# Tuning a minibinder against a DjlA domain protein

The starting design is a helical, 78-residue minibinder that rests its first two helices, and the loop between them, against a co-chaperone DjlA N-terminal domain-containing protein from Massilia.

Target sequence: MPPNPSIASIRAGLLDEMAAYMERCAEDPDSEPPYGKAEIDECARILDAYAAAIDNLPKPADRAAIMKEVERVVVALNEFDDRAGGVIETEERERLCDIIYLIAKDAGLEADEDITEQWRDW

Starting binder: MSRLERRFYRLLEEDHLRSVLNFLERIAERNGAEEELRRAEEARARFEENPSRESFERMKDSLIEVFYALLEAERRRQ

Modelled complex:
């Protein structure tokens, strides 16, 4: 199956919108950016580490192994969001959950339900 | 309104109840607030025993009470 270009597009959209929001808040004297470039870069690193971990699983990837990596990335995002002061909102959540799911699906996970909900606190 | 309050109500209003419970658990754990965690778990269990619109709203009210107890603990920790 060819790589899913939707993952790259969703990832770019997420990071670009976070950067745009940061810039809009910095330009408004009545607001303060909730995060900076370092936080956006950390979010990107968390997603990239997850993608690499899934890619490095023995093939064919075991469902339990995939779900362990899902737990790991969701918990990492929990900790990231807490440190960043609550930056994951409705649209970020949807995009993050889409990225997590699509990477797991490309690795062979079959699921009809939200695979993140067990651990997600955002 | 605090960041914690904004997150809590956003999740609650959007009916992300599993995420609400996970969020309360995280705050309870970092504050050692075992009683508050037990209260949240009991509220969920009571709803699950008798699901209805009314019991769902009662669960949400209970979670709000737990959240404010946890928010107070969090403020003292900081």
């Amino acid at each position: 199956m060819p790589p899913n270009p939707s993952i790259a597009s969703i990832r770019a959209g997420l990071l670009d919108e976070m950067a745009a929001y940061m810039e809009r808040c910095a330009e408004d004297p009545d607001s303060e950016p909730p995060y900076g470039k370092a936080e956006i870069d950390e979010c990107a690193r968390i997603l990239d580490a997850y993608a690499a971990a899934i890619d490095n699983l023995p093939k064919p990837a075991d469902r339990a192994a995939i779900m362990k990596e899902v737990e790991r990335v969701v918990v990492a995002l929990n900790e990231f969001d807490d440190r960043a002061g609550g930056v994951i909102e409705t649209e970020e959540r949807e995009r993050l959950c889409d990225i997590i799911y699509l990477i797991a699906k490309d690795a062979g996970l079959e699921a009809d339900e939200d695979i993140t909900e067990q651990w997600r606190d955002w | 309104m605090s960041r914690l309050e904004r997150r809590f109500y956003r999740l609650l209003e959007e009916d992300h109840l599993r995420s609400v419970l996970n969020f309360l658990e995280r705050i309870a754990e970092r504050n050692g607030a075992e009683e508050e965690l037990r209260r949240a778990e009991e509220a969920r269990a009571r709803f699950e025993e008798n699901p209805s619109r009314e019991s769902f709203e009662r669960m949400k009210d209970s979670l709000i009470e737990v959240f404010y107890a946890l928010l107070e603990a969090e403020r003292r920790r900081q």

From the first helix, Arg7, Arg10 and Glu14 form salt bridges with the target's Asp81, Glu89 and Arg93, respectively. From the second, Ser19 and Asn22 hydrogen-bond to the backbone of the target's C-terminal tail, while Arg26 and Arg30 pair with its Asp121 and Asp82. All structures and binding outcomes here are computed, and none has been measured.

1. Do R3P and H16E strengthen binding? No, predicted binding stays about the same, so the start remains the working design. Position 16 trades packing against the target's Arg93 for a salt bridge with its Arg120. The binder's Phe23 settles against target Asp121, but Pro3 only grazes target Gly85, where arginine packed. The gains and losses may cancel.

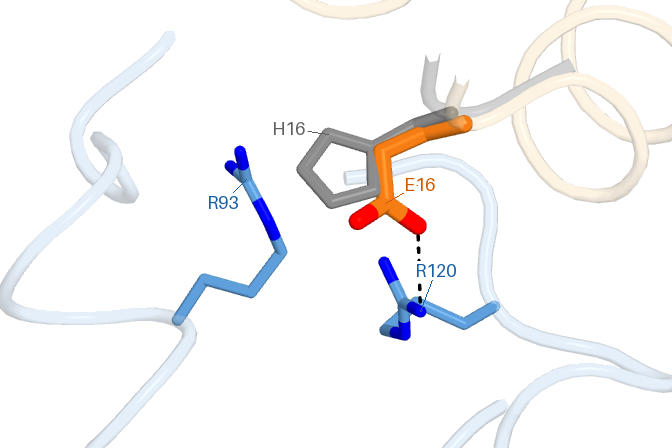
H16E beside target Arg93 and Arg120, with the old side chain gray, the new one orange and target residues blue. Throughout, dashed lines are the polar contacts of just the one model drawn; the text goes by what most predictions agree on, which may be fewer bonds.

2. Is the design with R3I, R7Q, L11Y and E14L a poorer binder? Yes, it is predicted to be poorer. It has no reliable pose, so its new contacts are unknown. Neutral side chains at 7 and 14 cannot keep the salt bridges to target Asp81 and Arg93, which is a likely cost.

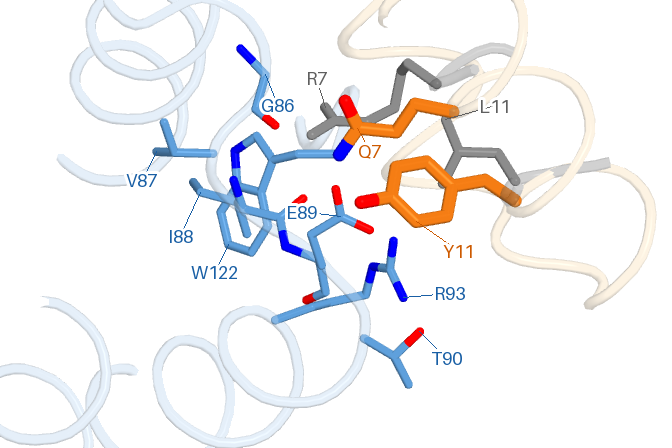
R7Q and L11Y, overlaid on the earlier pose near target Ile88 and Trp122.

3. What do R3P, L11S, R18F and N22D do to affinity? They reduce predicted affinity. The binder's placement is uncertain, but serine offers less surface than leucine to the target's Trp122, and aspartate at 22 would bring negative charge to an already acidic tail.

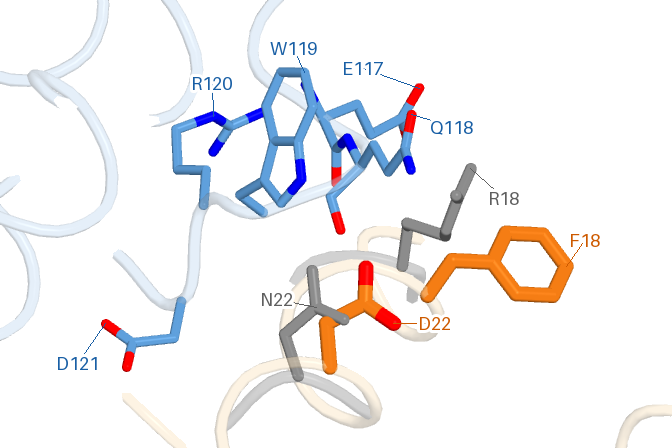
N22D and R18F, overlaid on the earlier pose along target Glu117 to Asp121.

4. Do R7K, R10K, R18E and N22G tighten binding? No, modelled binding gets weaker. No clear pose emerges. Both lysines preserve charge, so suspicion falls more on Gly22, which has no side chain to bond with the target's backbone, and Glu18, which would sit by target Glu117.

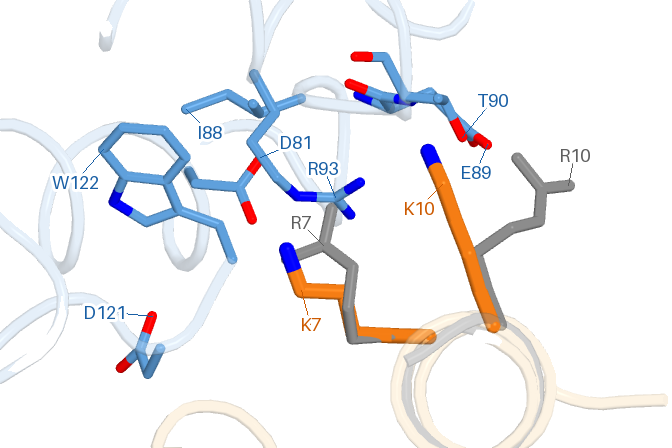
R7K and R10K, overlaid on the earlier pose near target Asp81 and Glu89.

5. Do E14D and F23Q make a poorer binder? Yes, the prediction is poorer. The binder's Glu14 reaches target Thr90 and Arg93, and the shorter aspartate may not. Phe23 only brushes the target, though replacing it could disturb the binder's own packing. Without a dependable pose, both remain guesses.

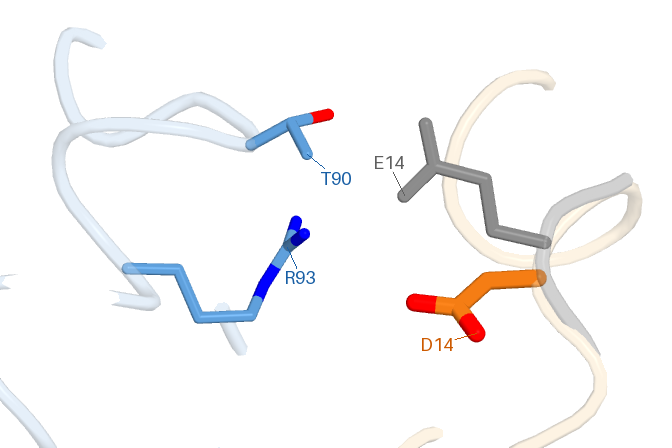
E14D, overlaid on the earlier pose beside target Thr90 and Arg93.

6. How do N22L and R30N affect affinity? Computed affinity drops. The new arrangement is unresolved, but leucine cannot reproduce Asn22's hydrogen bonds to the backbone of target Glu117, Gln118 and Arg120, and Asn30 lacks the charge to pair with target Asp82.

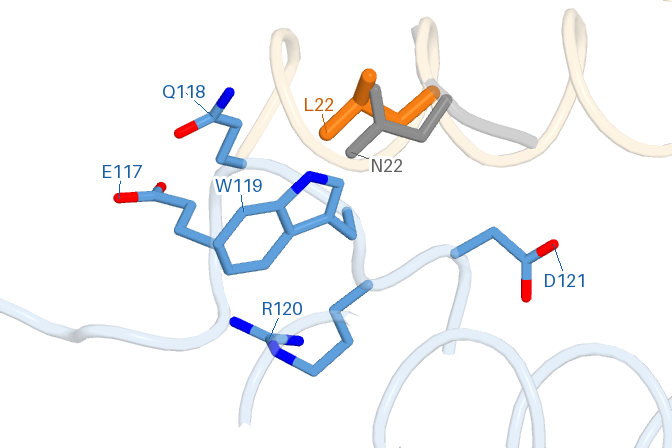
N22L, overlaid on the earlier pose along target Glu117 to Asp121.

7. Do R7K and H16E strengthen binding? Yes, predicted binding is far stronger, and this becomes the working design. Lys7 keeps the bridge to target Asp81 and trades arginine's contacts with Ile88 and Trp122 for a salt bridge and backbone hydrogen bond to target Asp121. Glu16 packs against target Arg93 as histidine did, and adds bridges to both Arg93 and Arg120. Elsewhere, the binder's Arg10 gains a backbone bond to target Ile88 but nears the like-charged Arg93, and Arg18 leaves target Gln118. Better charge pairing probably explains the gain. Each mutation appears in an earlier design that brings no improvement, so neither earns sole credit.

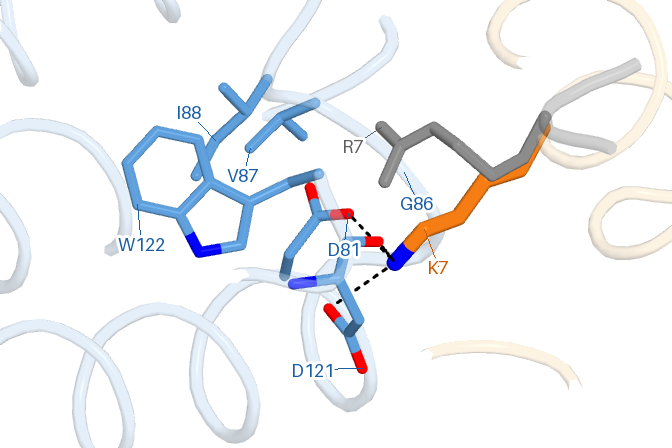
R7K among target Asp81, Ile88, Asp121 and Trp122.

8. Is the design with R3L, E16S, R18H and N22Q a poorer binder? Yes, it is predicted to be far poorer. No trustworthy pose is available. Serine gives up Glu16's bridges to the target's arginines, and glutamine may be too long to put its amide where Asn22's fits.

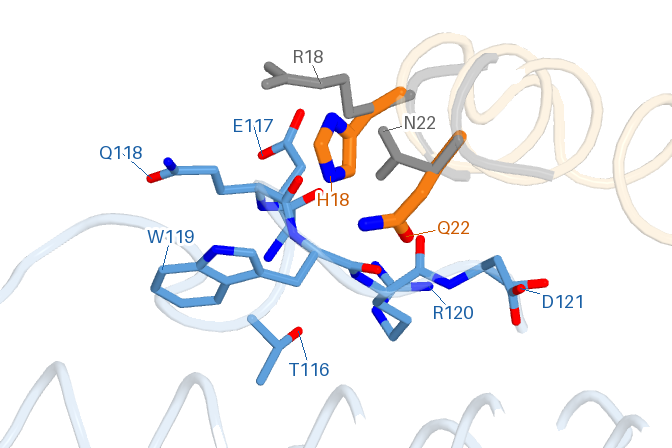
N22Q and R18H, overlaid on the earlier pose along target Thr116 to Asp121.

9. What do L11Y, E14D, R18K and R30Y do to affinity? They sharply reduce modelled affinity. The geometry is uncertain, but Tyr11 may crowd target Trp122, Asp14 may fall short of target Thr90, and Tyr30 cannot form a salt bridge with target Asp82.

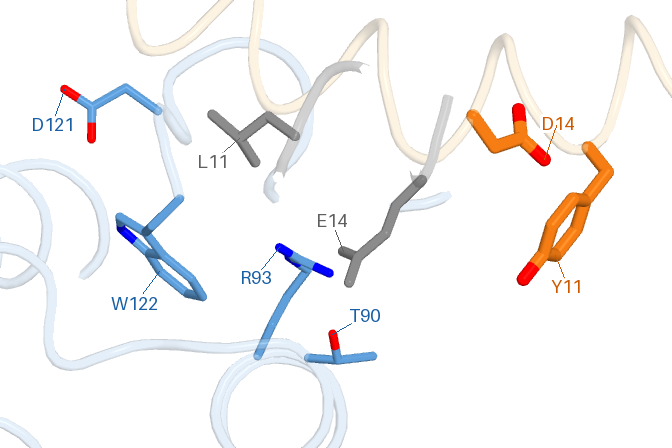
L11Y and E14D, overlaid on the earlier pose near target Thr90, Arg93 and Trp122.

10. Do R3P, R18P, F23L and N50D improve binding? Yes, predicted binding strengthens, and all four join the working design. Leu23 nestles against target Asp121, which phenylalanine only skimmed. Pro3 and Pro18 touch target Gly85 and Glu117 as the arginines did, and position 50 still makes no lasting contact. Both prolines lie near helix starts, where their rigid rings are often tolerated. These small contact changes do not clearly explain the gain.

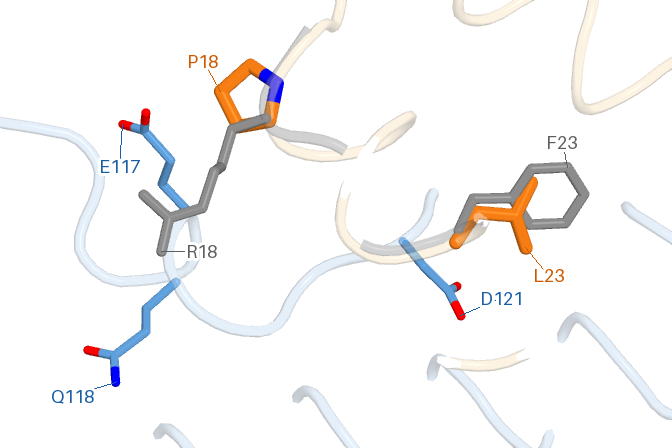
R18P and F23L with target Glu117, Gln118 and Asp121.

11. Do E16A, P18N, S19E and V66I make a poorer binder? Yes, the prediction is much poorer. The binder cannot be placed reliably. Ala16 forfeits its salt bridges, and Glu19 would push a larger, negative side chain against target Asp121, where serine bonded to the neighbouring backbone. The binder's Val66 has no consistent target contact to lose.

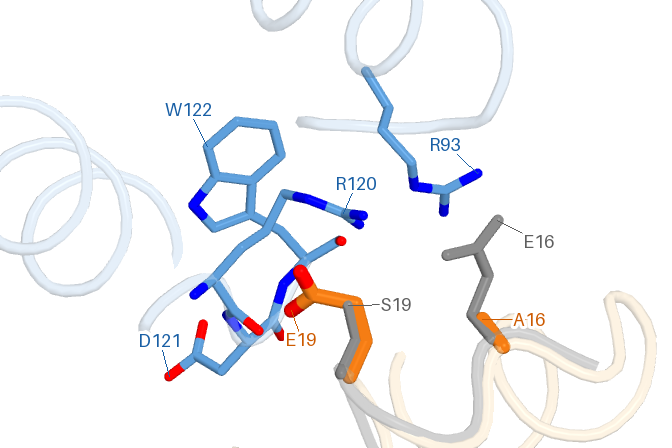
S19E and E16A, overlaid on the earlier pose near target Arg93, Arg120 and Asp121.

12. What happens to affinity with E16K and N22E? Computed affinity falls steeply. There is no firm pose, but repulsion is plausible at both sites: Lys16 would face the target's Arg93 and Arg120, and Glu22 its Glu117 and Asp121.

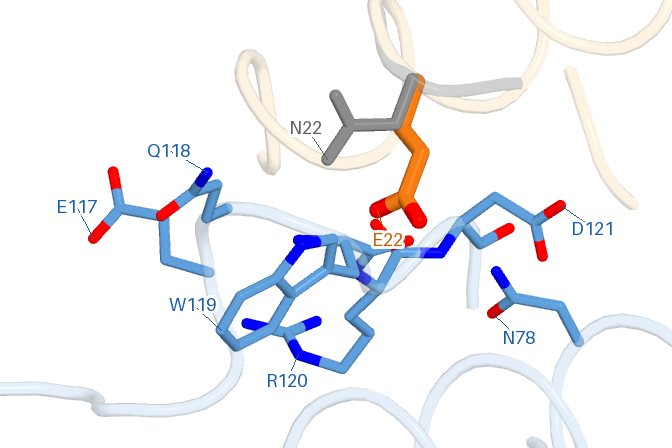
N22E, overlaid on the earlier pose along target Glu117 to Asp121.

13. Do R10M, E14I, N22R and R30H strengthen binding? No, it is expected to be far weaker. The new contacts are unclear. The mutations remove salt-bridge partners of target Glu89, Arg93 and Asp82, and arginine may be too bulky for Asn22's place against the tail.

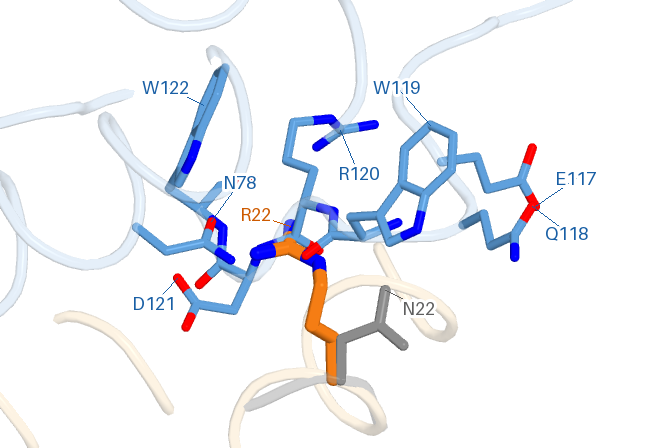
N22R, overlaid on the earlier pose near target Asn78 and Glu117 to Trp122.

14. Is the design with R10D, E14F, E16K and R30A a poorer binder? Yes, by a wide predicted margin. Its pose is undetermined. Reversing the charges at 10 and 16 probably turns attraction into repulsion, while Phe14 and Ala30 cannot bridge to target Arg93 and Asp82.

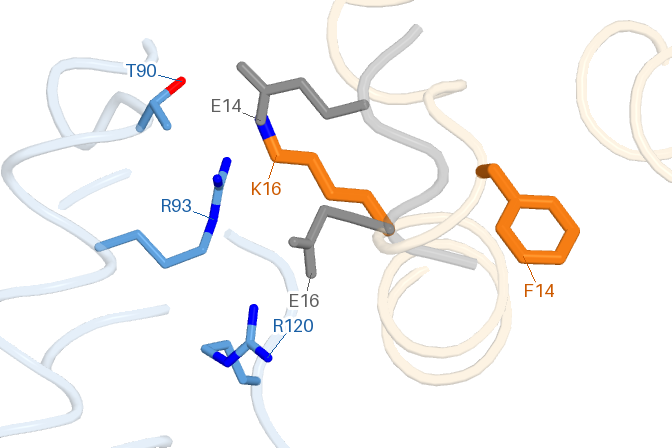
E14F and E16K, overlaid on the earlier pose beside target Thr90, Arg93 and Arg120.

15. What do P3V, E14Y, E16W and S19K do to affinity? They greatly lower predicted affinity. No convincing pose appears. Aromatic rings replace both acids that pair with target Arg93, and lysine may not fit Ser19's spot, even with target Asp121 nearby.

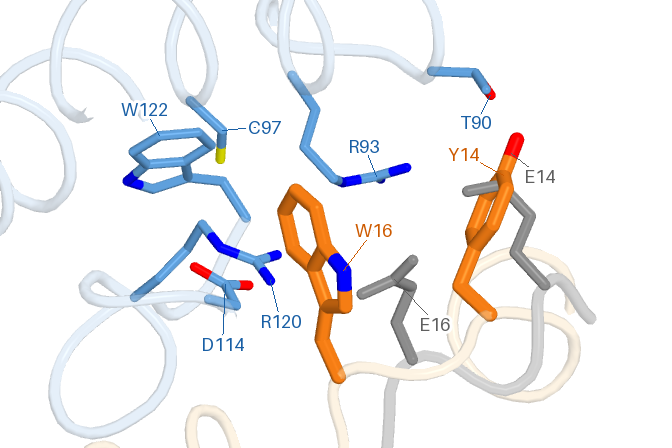
E14Y and E16W, overlaid on the earlier pose near target Thr90, Arg93 and Arg120.

16. Do K7G, R10E, S19A and R26A tighten binding? No, modelled binding gets much weaker. With the placement in doubt, a likely cause is the loss of positive charges facing target Asp81, Asp82, Glu89 and Asp121. Ala19 also lacks serine's hydrogen-bonding hydroxyl.

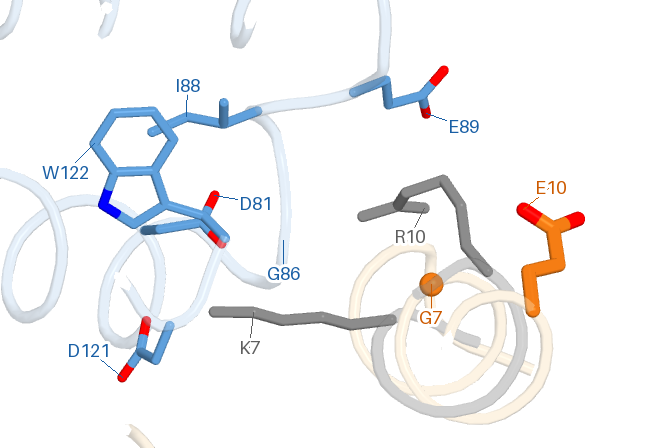
R10E and K7G, overlaid on the earlier pose near target Asp81, Glu89 and Asp121.

17. Do K7R and E14L make a poorer binder? Yes, it is computed to be far poorer. Leucine cannot make Glu14's polar contacts with target Thr90 and Arg93, and restoring arginine may undo Lys7's link to target Asp121. The pose is too uncertain to check, and either mutation could be responsible.

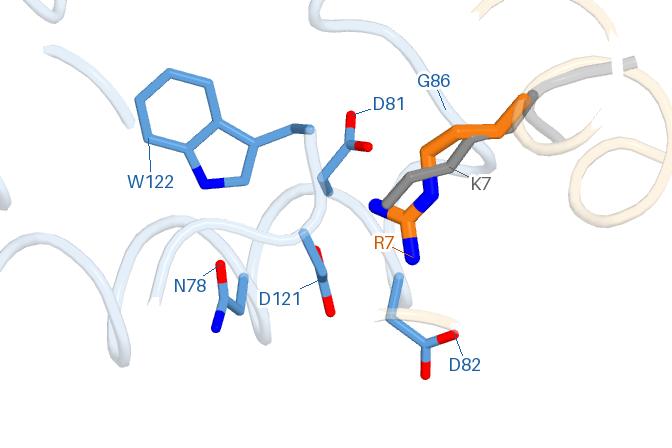
K7R, overlaid on the earlier pose near target Asp81, Asp121 and Trp122.

18. How do R10H and R30N change affinity? They cut predicted affinity heavily. Although no settled pose results, histidine is mostly neutral and asparagine uncharged, so both bridges, to target Glu89 and Asp82, are probably lost.

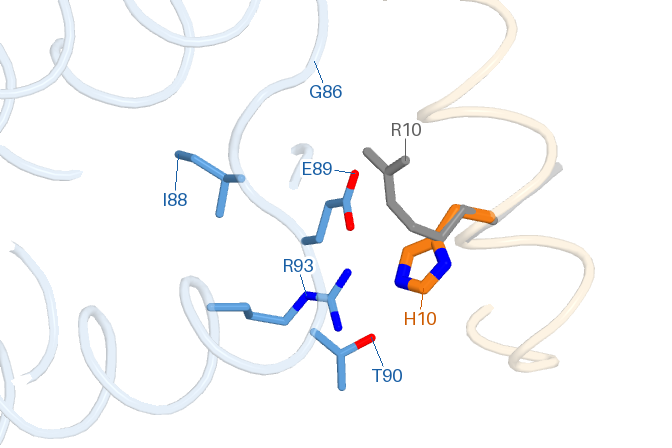
R10H, overlaid on the earlier pose near target Gly86, Glu89 and Arg93.

The best overall is design 10, which carries R3P, R7K, H16E, R18P, F23L and N50D. It has a confidently modelled interface and is predicted to bind far better than the start.

Final binder: MSPLERKFYRLLEEDELPSVLNLLERIAERNGAEEELRRAEEARARFEEDPSRESFERMKDSLIEVFYALLEAERRRQ

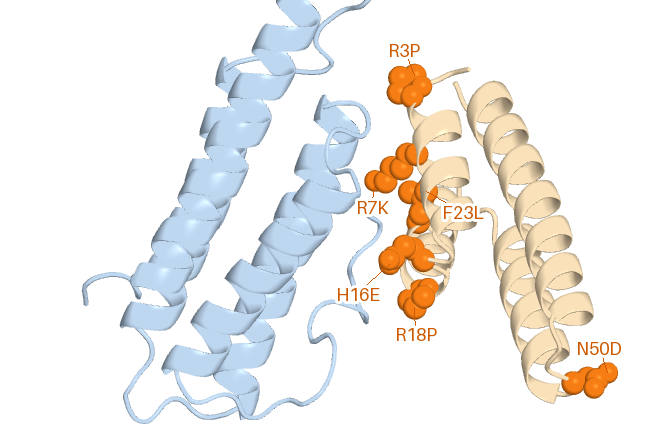
The whole final complex, with the target pale blue, the binder pale orange and side chains that differ from the start as orange spheres.

For this target, the predictions favor charges matched site by site. The binder's Lys7, Arg10, Arg26 and Arg30 meet the target's acidic Asp81, Asp82, Glu89 and Asp121. Its Glu14 and Glu16 answer the basic patch of target Arg93 and Arg120. Along the target's tail, the favored side chains are small and polar, with Ser19 and Asn22 bonding to the backbone. Leucines at 11 and 23 supply packing against target Trp122 and Asp121, and prolines are accommodated at 3 and 18.

Because every design changes several residues, these preferences are inferred from combinations. Taken together, the predictions argue against neutralizing or reversing the paired charges, putting hydrophobic or shorter side chains at 14, and replacing Ser19 or Asn22 with anything bulky, charged or unable to hydrogen-bond.